Q: The target is Complexin-2 from Bacillota, possibly just one domain: MEYKYNPEDYEEVLCEYMTAFYRAYEEKNRLYMSAEMQHLYAETKYAMKEGDITTADREEMLMYFGGLIDD

The starting binder is a nanobody: QVQLQESGGGLVQPGGSLRLSCAASGFTLSSYSLYWVRQAPEKGLEWVSTINPRRGYTYYKDSVKGRFTVSRDNAKNTLYLQMNSLKPEDAAQYYCAARGTSPGNYSDYRGQGTQVTVSS

Predicted starting complex, target first:
Amino acid sequence: MEYKYNPEDYEEVLCEYMTAFYRAYEEKNRLYMSAEMQHLYAETKYAMKEGDITTADREEMLMYFGGLIDD
Amino acid sequence: QVQLQESGGGLVQPGGSLRLSCAASGFTLSSYSLYWVRQAPEKGLEWVSTINPRRGYTYYKDSVKGRFTVSRDNAKNTLYLQMNSLKPEDAAQYYCAARGTSPGNYSDYRGQGTQVTVSS
Repeated sequence: MEYKYNPEDYEEVLCEYMTAFYRAYEEKNRLYMSAEMQHLYAETKYAMKEGDITTADREEMLMYFGGLIDD
Repeated sequence: QVQLQESGGGLVQPGGSLRLSCAASGFTLSSYSLYWVRQAPEKGLEWVSTINPRRGYTYYKDSVKGRFTVSRDNAKNTLYLQMNSLKPEDAAQYYCAARGTSPGNYSDYRGQGTQVTVSS
């Protein structure tokens, strides 16, 4: 399965939560997709503040993962 | 033997408070993403709150933000949900859940739940 973001490209904690989101998505588990989305809101903000991603990167990531919830 | 056991549910009046506990056995809560979810009669499961294992950040469904507080006590291996200003719409069976977040850890545990009833 091809995803826009490869978790292995990112810092360890963000990697873990992207992986957890994809797991919930493949399980078709909307409850946990919503919960993991909250983790992604926080961890992408942390990554942005550390300089690991830009503000634009974060916005694009959140749109992508949010779109998967609607799919 | 892995178990999550919720307790602390009961009957309260609107505006009242309850504190839910979730005791874990057979695994260490601090290594997992921890969740409170709930289910009202004839409704689906609804996410309520999450606590992050790495940084301890807490997240809440908008309708409970400011009224509910999730926390954990690692020494007691227990997750808590303090519920204040309870409303009739908060009445539900409340479950705690733990899910692995690292590669190769596909653990997914959920307790039997505890009932919260709010008289109207």

How does it sit?

A: All structures and outcomes here are computed, not measured. Numbering runs sequentially along each chain, without an antibody scheme. The binder's framework residues Val37, Leu45 and Trp47 surround Leu31 on a target helix. CDR1 meets target Tyr32, Ala35 and Glu36, CDR2 covers an acidic patch including Glu16 and Glu43, and CDR3 gathers around Arg23.

Q: Binder Arg99, in CDR3, forms a salt bridge with target Glu27, leans on Tyr32 and lies near the like-charged Arg23. Is tyrosine in place of Arg99 worth it?

A: Probably not; binding is predicted to fall. No reliable pose emerges, perhaps because the salt bridge is gone.

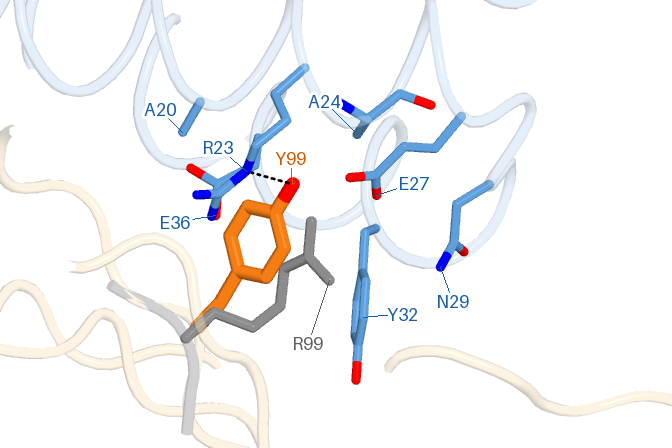
Tyrosine (orange) in place of Arg99 (gray), with target residues including Arg23, Glu27 and Tyr32 in blue. The close-ups each come from a single predicted structure, whose polar contacts are dashed; the text goes by what most predictions agree on, which may be fewer bonds.

Q: Is tryptophan in place of that same Arg99 a gain, a loss or neutral?

A: A predicted loss. The binder's placement is uncertain, suggesting that a larger ring cannot replace the charge either.

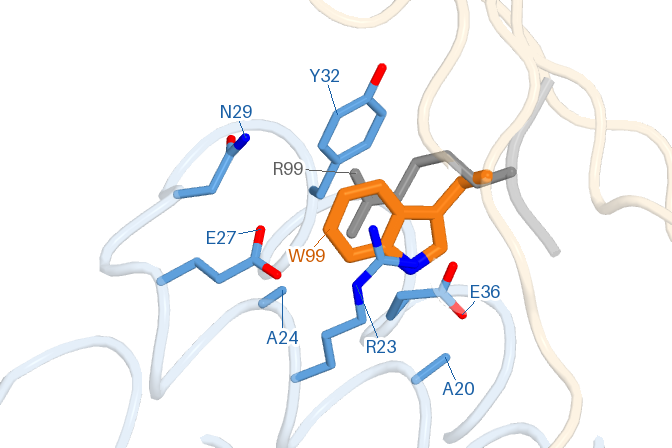
Tryptophan in place of Arg99, near target Arg23, Glu27 and Tyr32.

Q: Binder Tyr59, in CDR2, rests against target Gln38, His39 and Ala42. Is tryptophan in its place likely to harm binding?

A: No, it is predicted to be neutral. It touches the same residues, so the extra bulk seems to add little.

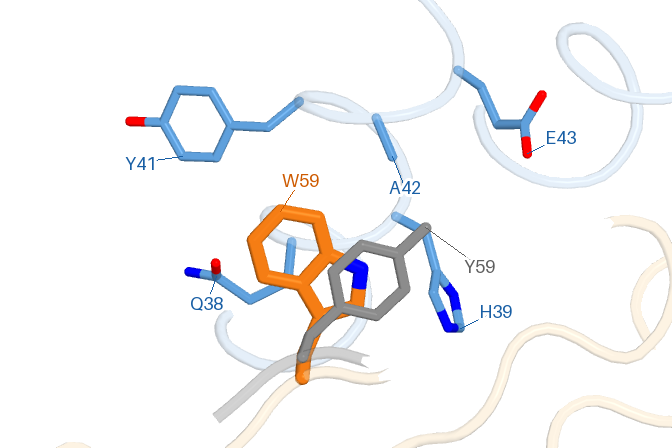
Tryptophan in place of Tyr59, near target Gln38, His39 and Ala42.

Q: Does binding drop with isoleucine in place of Arg99, the partner of target Glu27?

A: Yes, it is predicted to drop. The pose is unresolved, and a hydrocarbon side chain offers glutamate nothing to pair with.

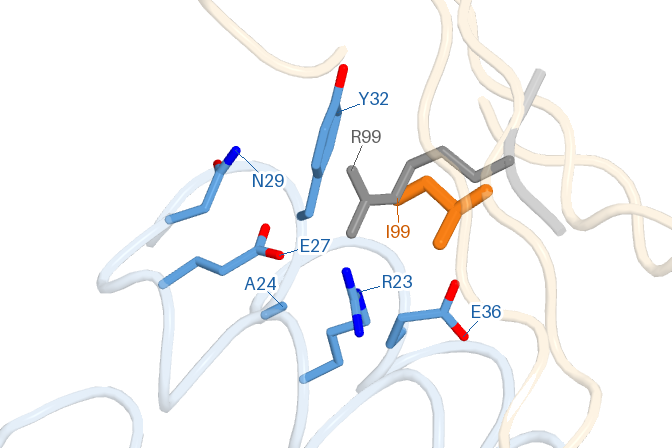
Isoleucine in place of Arg99, near target Glu27 and Tyr32.

Q: Binder Ser102, in CDR3, only grazes target Glu16. What is the effect of alanine in its place?

A: Neutral, as modelled. Alanine makes no lasting target contact, and the hydroxyl appears dispensable.

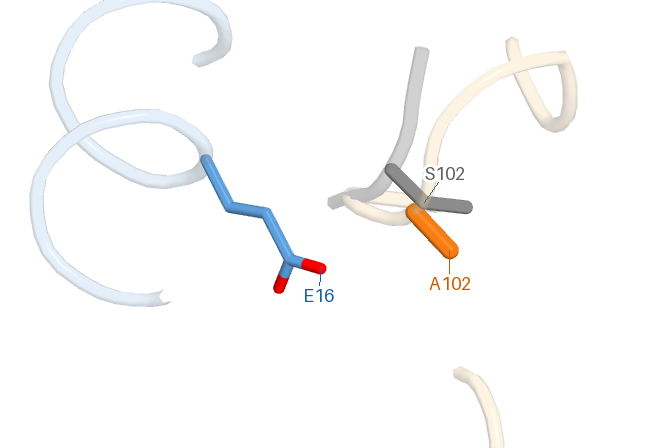
Alanine in place of Ser102, near target Glu16.

Q: Binder Tyr106, in CDR3, lies against target Arg23 and shares a backbone hydrogen bond with it. Is phenylalanine in its place worthwhile?

A: Not for binding; no change is expected. The packing fades, but the backbone bond survives and may matter more.

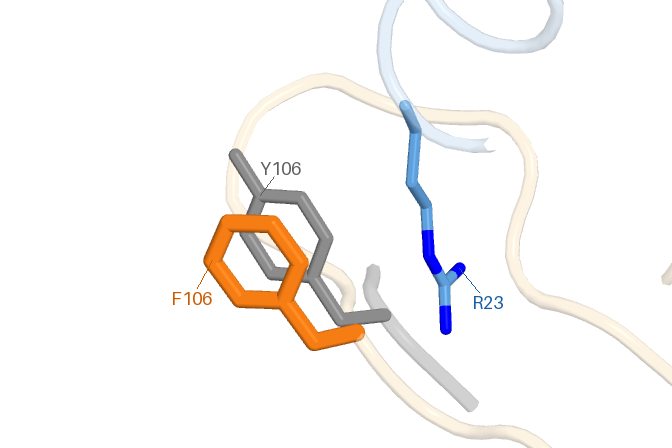
Phenylalanine in place of Tyr106, near target Arg23.

Q: Binder Asn52, in CDR2, hydrogen-bonds to target Tyr17 and Glu43. How would you label aspartate in its place?

A: Neutral, by prediction. Aspartate still touches and bonds to Tyr17. The bond to Glu43 goes, apparently at little cost.

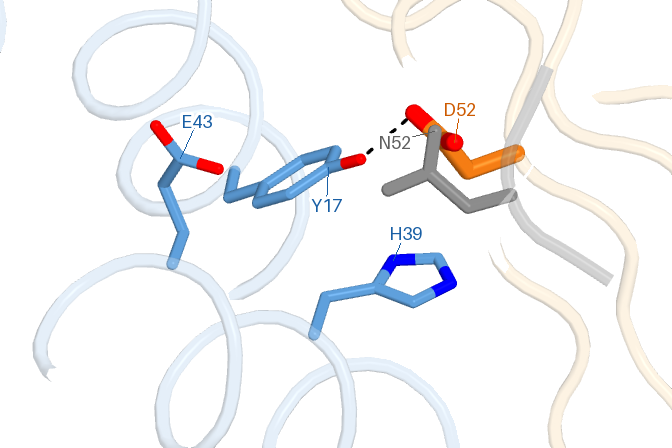
Aspartate in place of Asn52, near target Tyr17, His39 and Glu43.

Q: Is valine in place of Arg99, beside target Glu27 and Tyr32, likely to be harmful?

A: Yes, harm is predicted, with no dependable pose. Rings and branched side chains alike fall short, which points to a need for arginine's charge and reach.

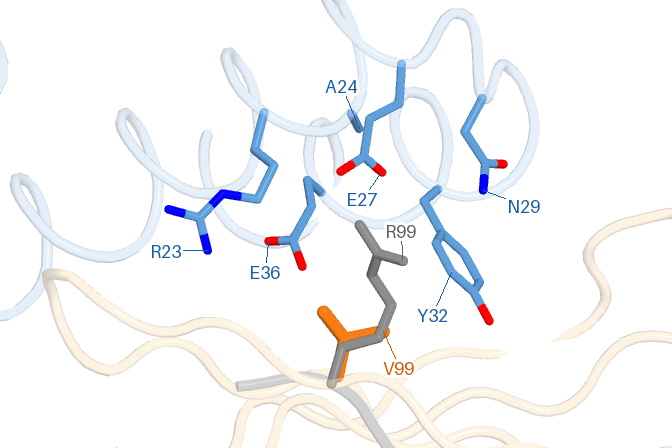
Valine in place of Arg99, near target Glu27 and Tyr32.

Q: Does binding drop with phenylalanine in place of Tyr59, over target Gln38, His39 and Ala42?

A: No, it is predicted to climb, and this mutant becomes the best design so far. The ring keeps those neighbours, while binder Ser33 and Thr50 gain hydrogen bonds to target His39, and binder Arg55 to target Tyr46. Removing the hydroxyl may let nearby residues settle closer.

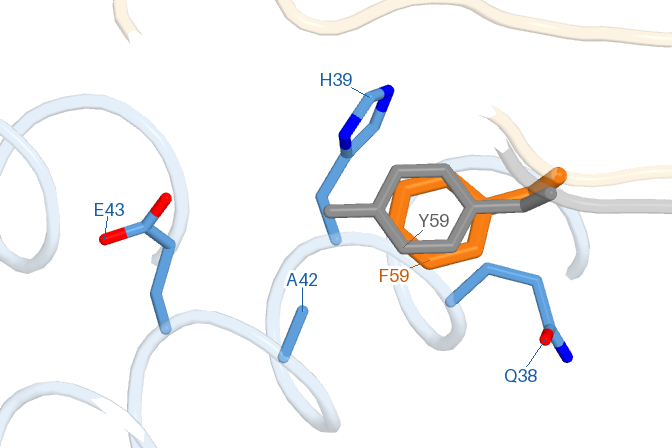
Phenylalanine in place of Tyr59, near target Gln38, His39 and Ala42.

Q: With Phe59 carried forward, what is the effect of arginine in place of Tyr57, a CDR2 residue touching target Ala42?

A: Negative, as predicted against the Phe59 design. Arginine forms a salt bridge with target Glu43, which seemingly does not repay the loss of the ring.

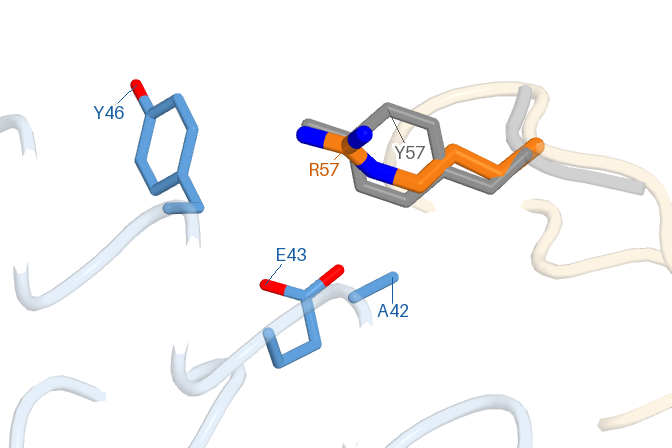
Arginine in place of Tyr57, near target Ala42, Glu43 and Tyr46.

Q: Binder Asp108, in CDR3, just brushes target Arg23 and Tyr32. Is methionine in its place worth trying?

A: Probably not; binding is predicted to fall sharply, with no trustworthy pose. Such light contacts do not explain this, though the acid might support the loop or offset nearby positive charge.

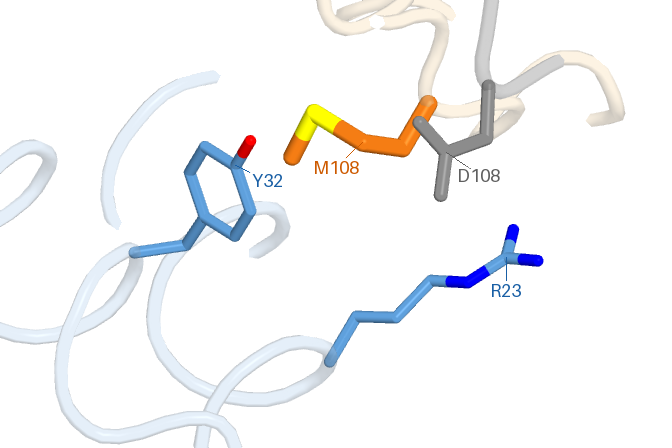
Methionine in place of Asp108, near target Arg23 and Tyr32.

Q: Binder Arg55, in CDR2, now forms salt bridges with target Glu11 and Glu43, touches Val13 and hydrogen-bonds to Tyr46. Is tryptophan in its place a gain, a loss or neutral?

A: A predicted gain, so Trp55 joins Phe59 in the best design so far. The ring lies across target Glu12, Val13 and Glu16, probably burying their nonpolar carbons. Its neighbours rearrange: binder Tyr57 reaches target Val13, Phe59 meets target Tyr17, and Asn52 trades its bond to Tyr17 for one to Glu16. Binder Ser33 and Trp47 let go of target His39 and Leu31, respectively.

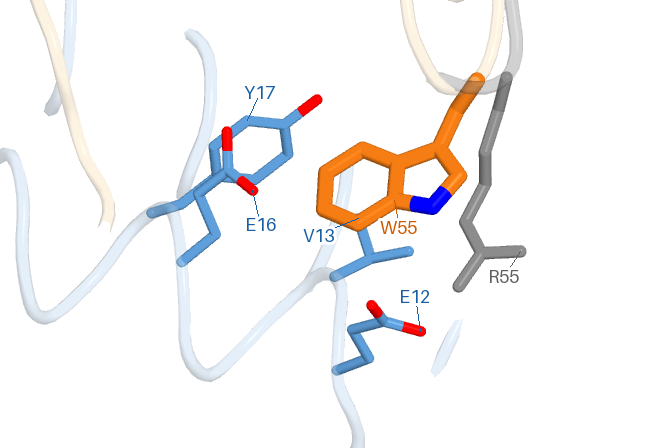
Tryptophan in place of Arg55, with the old binder laid onto the new pose, near target Glu12, Val13 and Glu16.

Q: Binder Gly100, in CDR3, makes a backbone hydrogen bond to target Arg23. Is threonine in its place likely to hurt?

A: Yes, a large loss is predicted. Threonine keeps that bond and adds a side-chain one, but binder Tyr106 loses its own backbone bond to Arg23. The branched side chain may distort the loop.

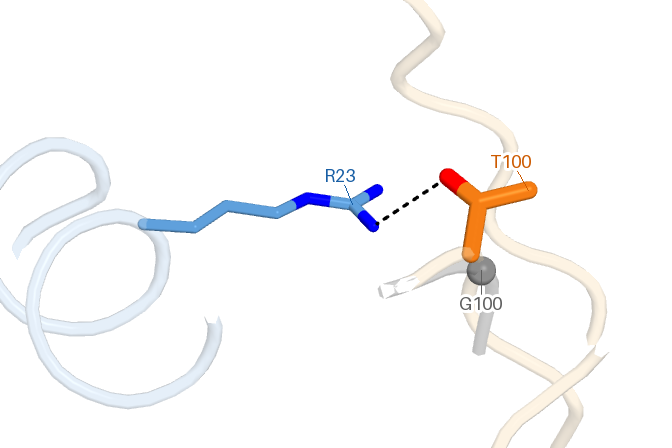
Threonine in place of Gly100, near target Arg23.

Q: Binder Tyr35, in CDR1, nestles against target Tyr32 and Ala35 and hydrogen-bonds to Glu36. Does binding drop with phenylalanine in its place?

A: Yes, predicted binding drops steeply, and no clear pose remains. Only the hydroxyl is removed, so its bond to Glu36 is probably an anchor.

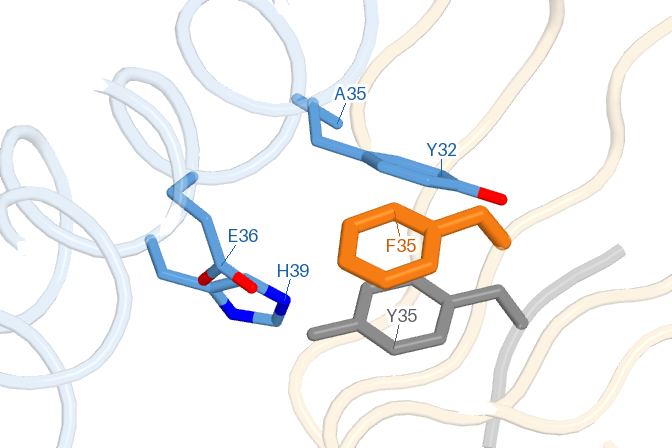
Phenylalanine in place of Tyr35, near target Tyr32, Ala35 and Glu36.

Q: Binder Phe59 now contacts target Tyr17, His39 and Ala42. What is the effect of tyrosine in place of Phe59?

A: Strongly positive in the prediction, making this mutant the best design so far. The ring keeps its contacts, and the restored hydroxyl bonds to target Tyr17 and Glu43. Binder Asn52 regains its bond to Tyr17, and Tyr57 meets Glu43. Trp55 seems to have shifted the loop so that this hydroxyl now finds partners.

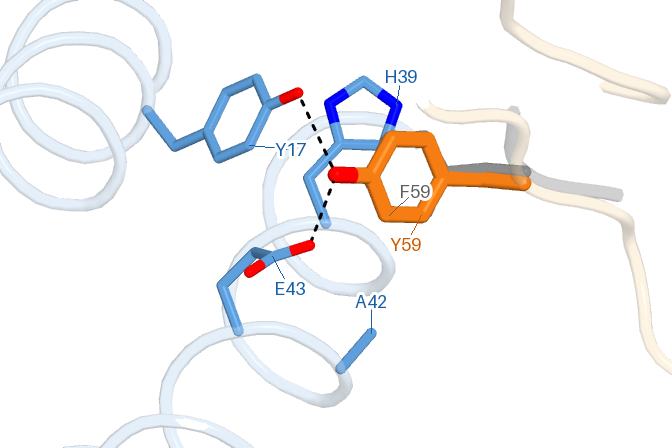
Tyrosine in place of Phe59, near target Tyr17, His39, Ala42 and Glu43.

Q: Keeping Trp55 and Tyr59, how would you label serine in place of Gly100, with its backbone bond to target Arg23?

A: Neutral, as computed, so glycine stays. The bond persists, and the loop apparently accommodates a small, unbranched side chain.

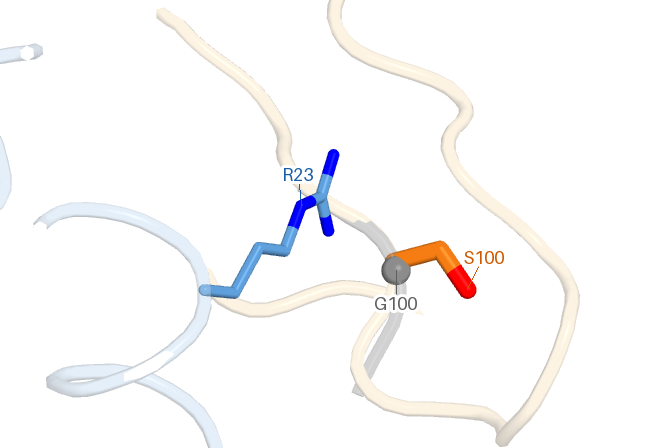
Serine in place of Gly100, near target Arg23.

Q: Is tryptophan in place of that same Gly100 likely to be harmful?

A: Yes, severely so by prediction. The binder finds no convincing placement, plausibly because the ring crowds the loop around target Arg23.

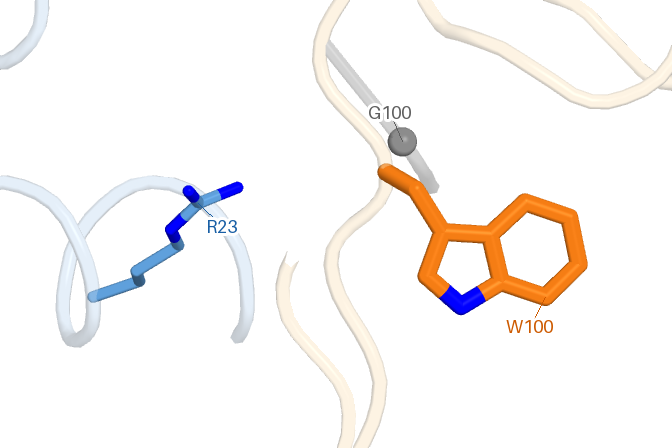
Tryptophan in place of Gly100, near target Arg23.

Q: Which design is best overall?

A: The one with Trp55 and the restored Tyr59: QVQLQESGGGLVQPGGSLRLSCAASGFTLSSYSLYWVRQAPEKGLEWVSTINPRWGYTYYKDSVKGRFTVSRDNAKNTLYLQMNSLKPEDAAQYYCAARGTSPGNYSDYRGQGTQVTVSS

Its only net edit is tryptophan in place of Arg55, yet it is predicted to bind far better than the start, with a confidently modelled interface.

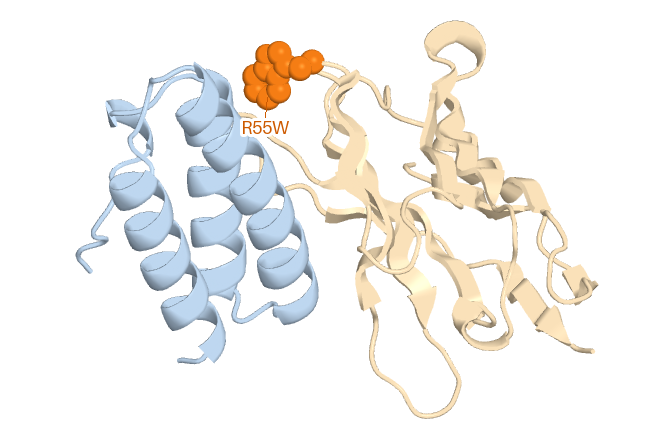
The final complex, with the target pale blue, the binder pale orange and Trp55 as orange spheres.

Q: What does this target want from a binder?

A: The predictions favor an aromatic CDR2: Trp55 over target Glu12, Val13 and Glu16, Tyr57 against Val13 and Glu43, and Tyr59 bonding to Tyr17 and Glu43. Binder position 59 depends on context, preferring phenylalanine alongside Arg55 but tyrosine alongside Trp55. Although this patch is acidic, rings fare better than arginine at both 55 and 57.

They also favor keeping the binder's Tyr35 hydroxyl for target Glu36, Arg99 for target Glu27, aspartate at 108, and glycine or serine at 100. The framework contacts with target Leu31 remain untested, while binder positions 52, 102 and 106 tolerate conservative edits in the starting design. The edits to avoid are hydrophobic or aromatic residues at 99, branching or bulk at 100, methionine at 108 and loss of the hydroxyl at 35.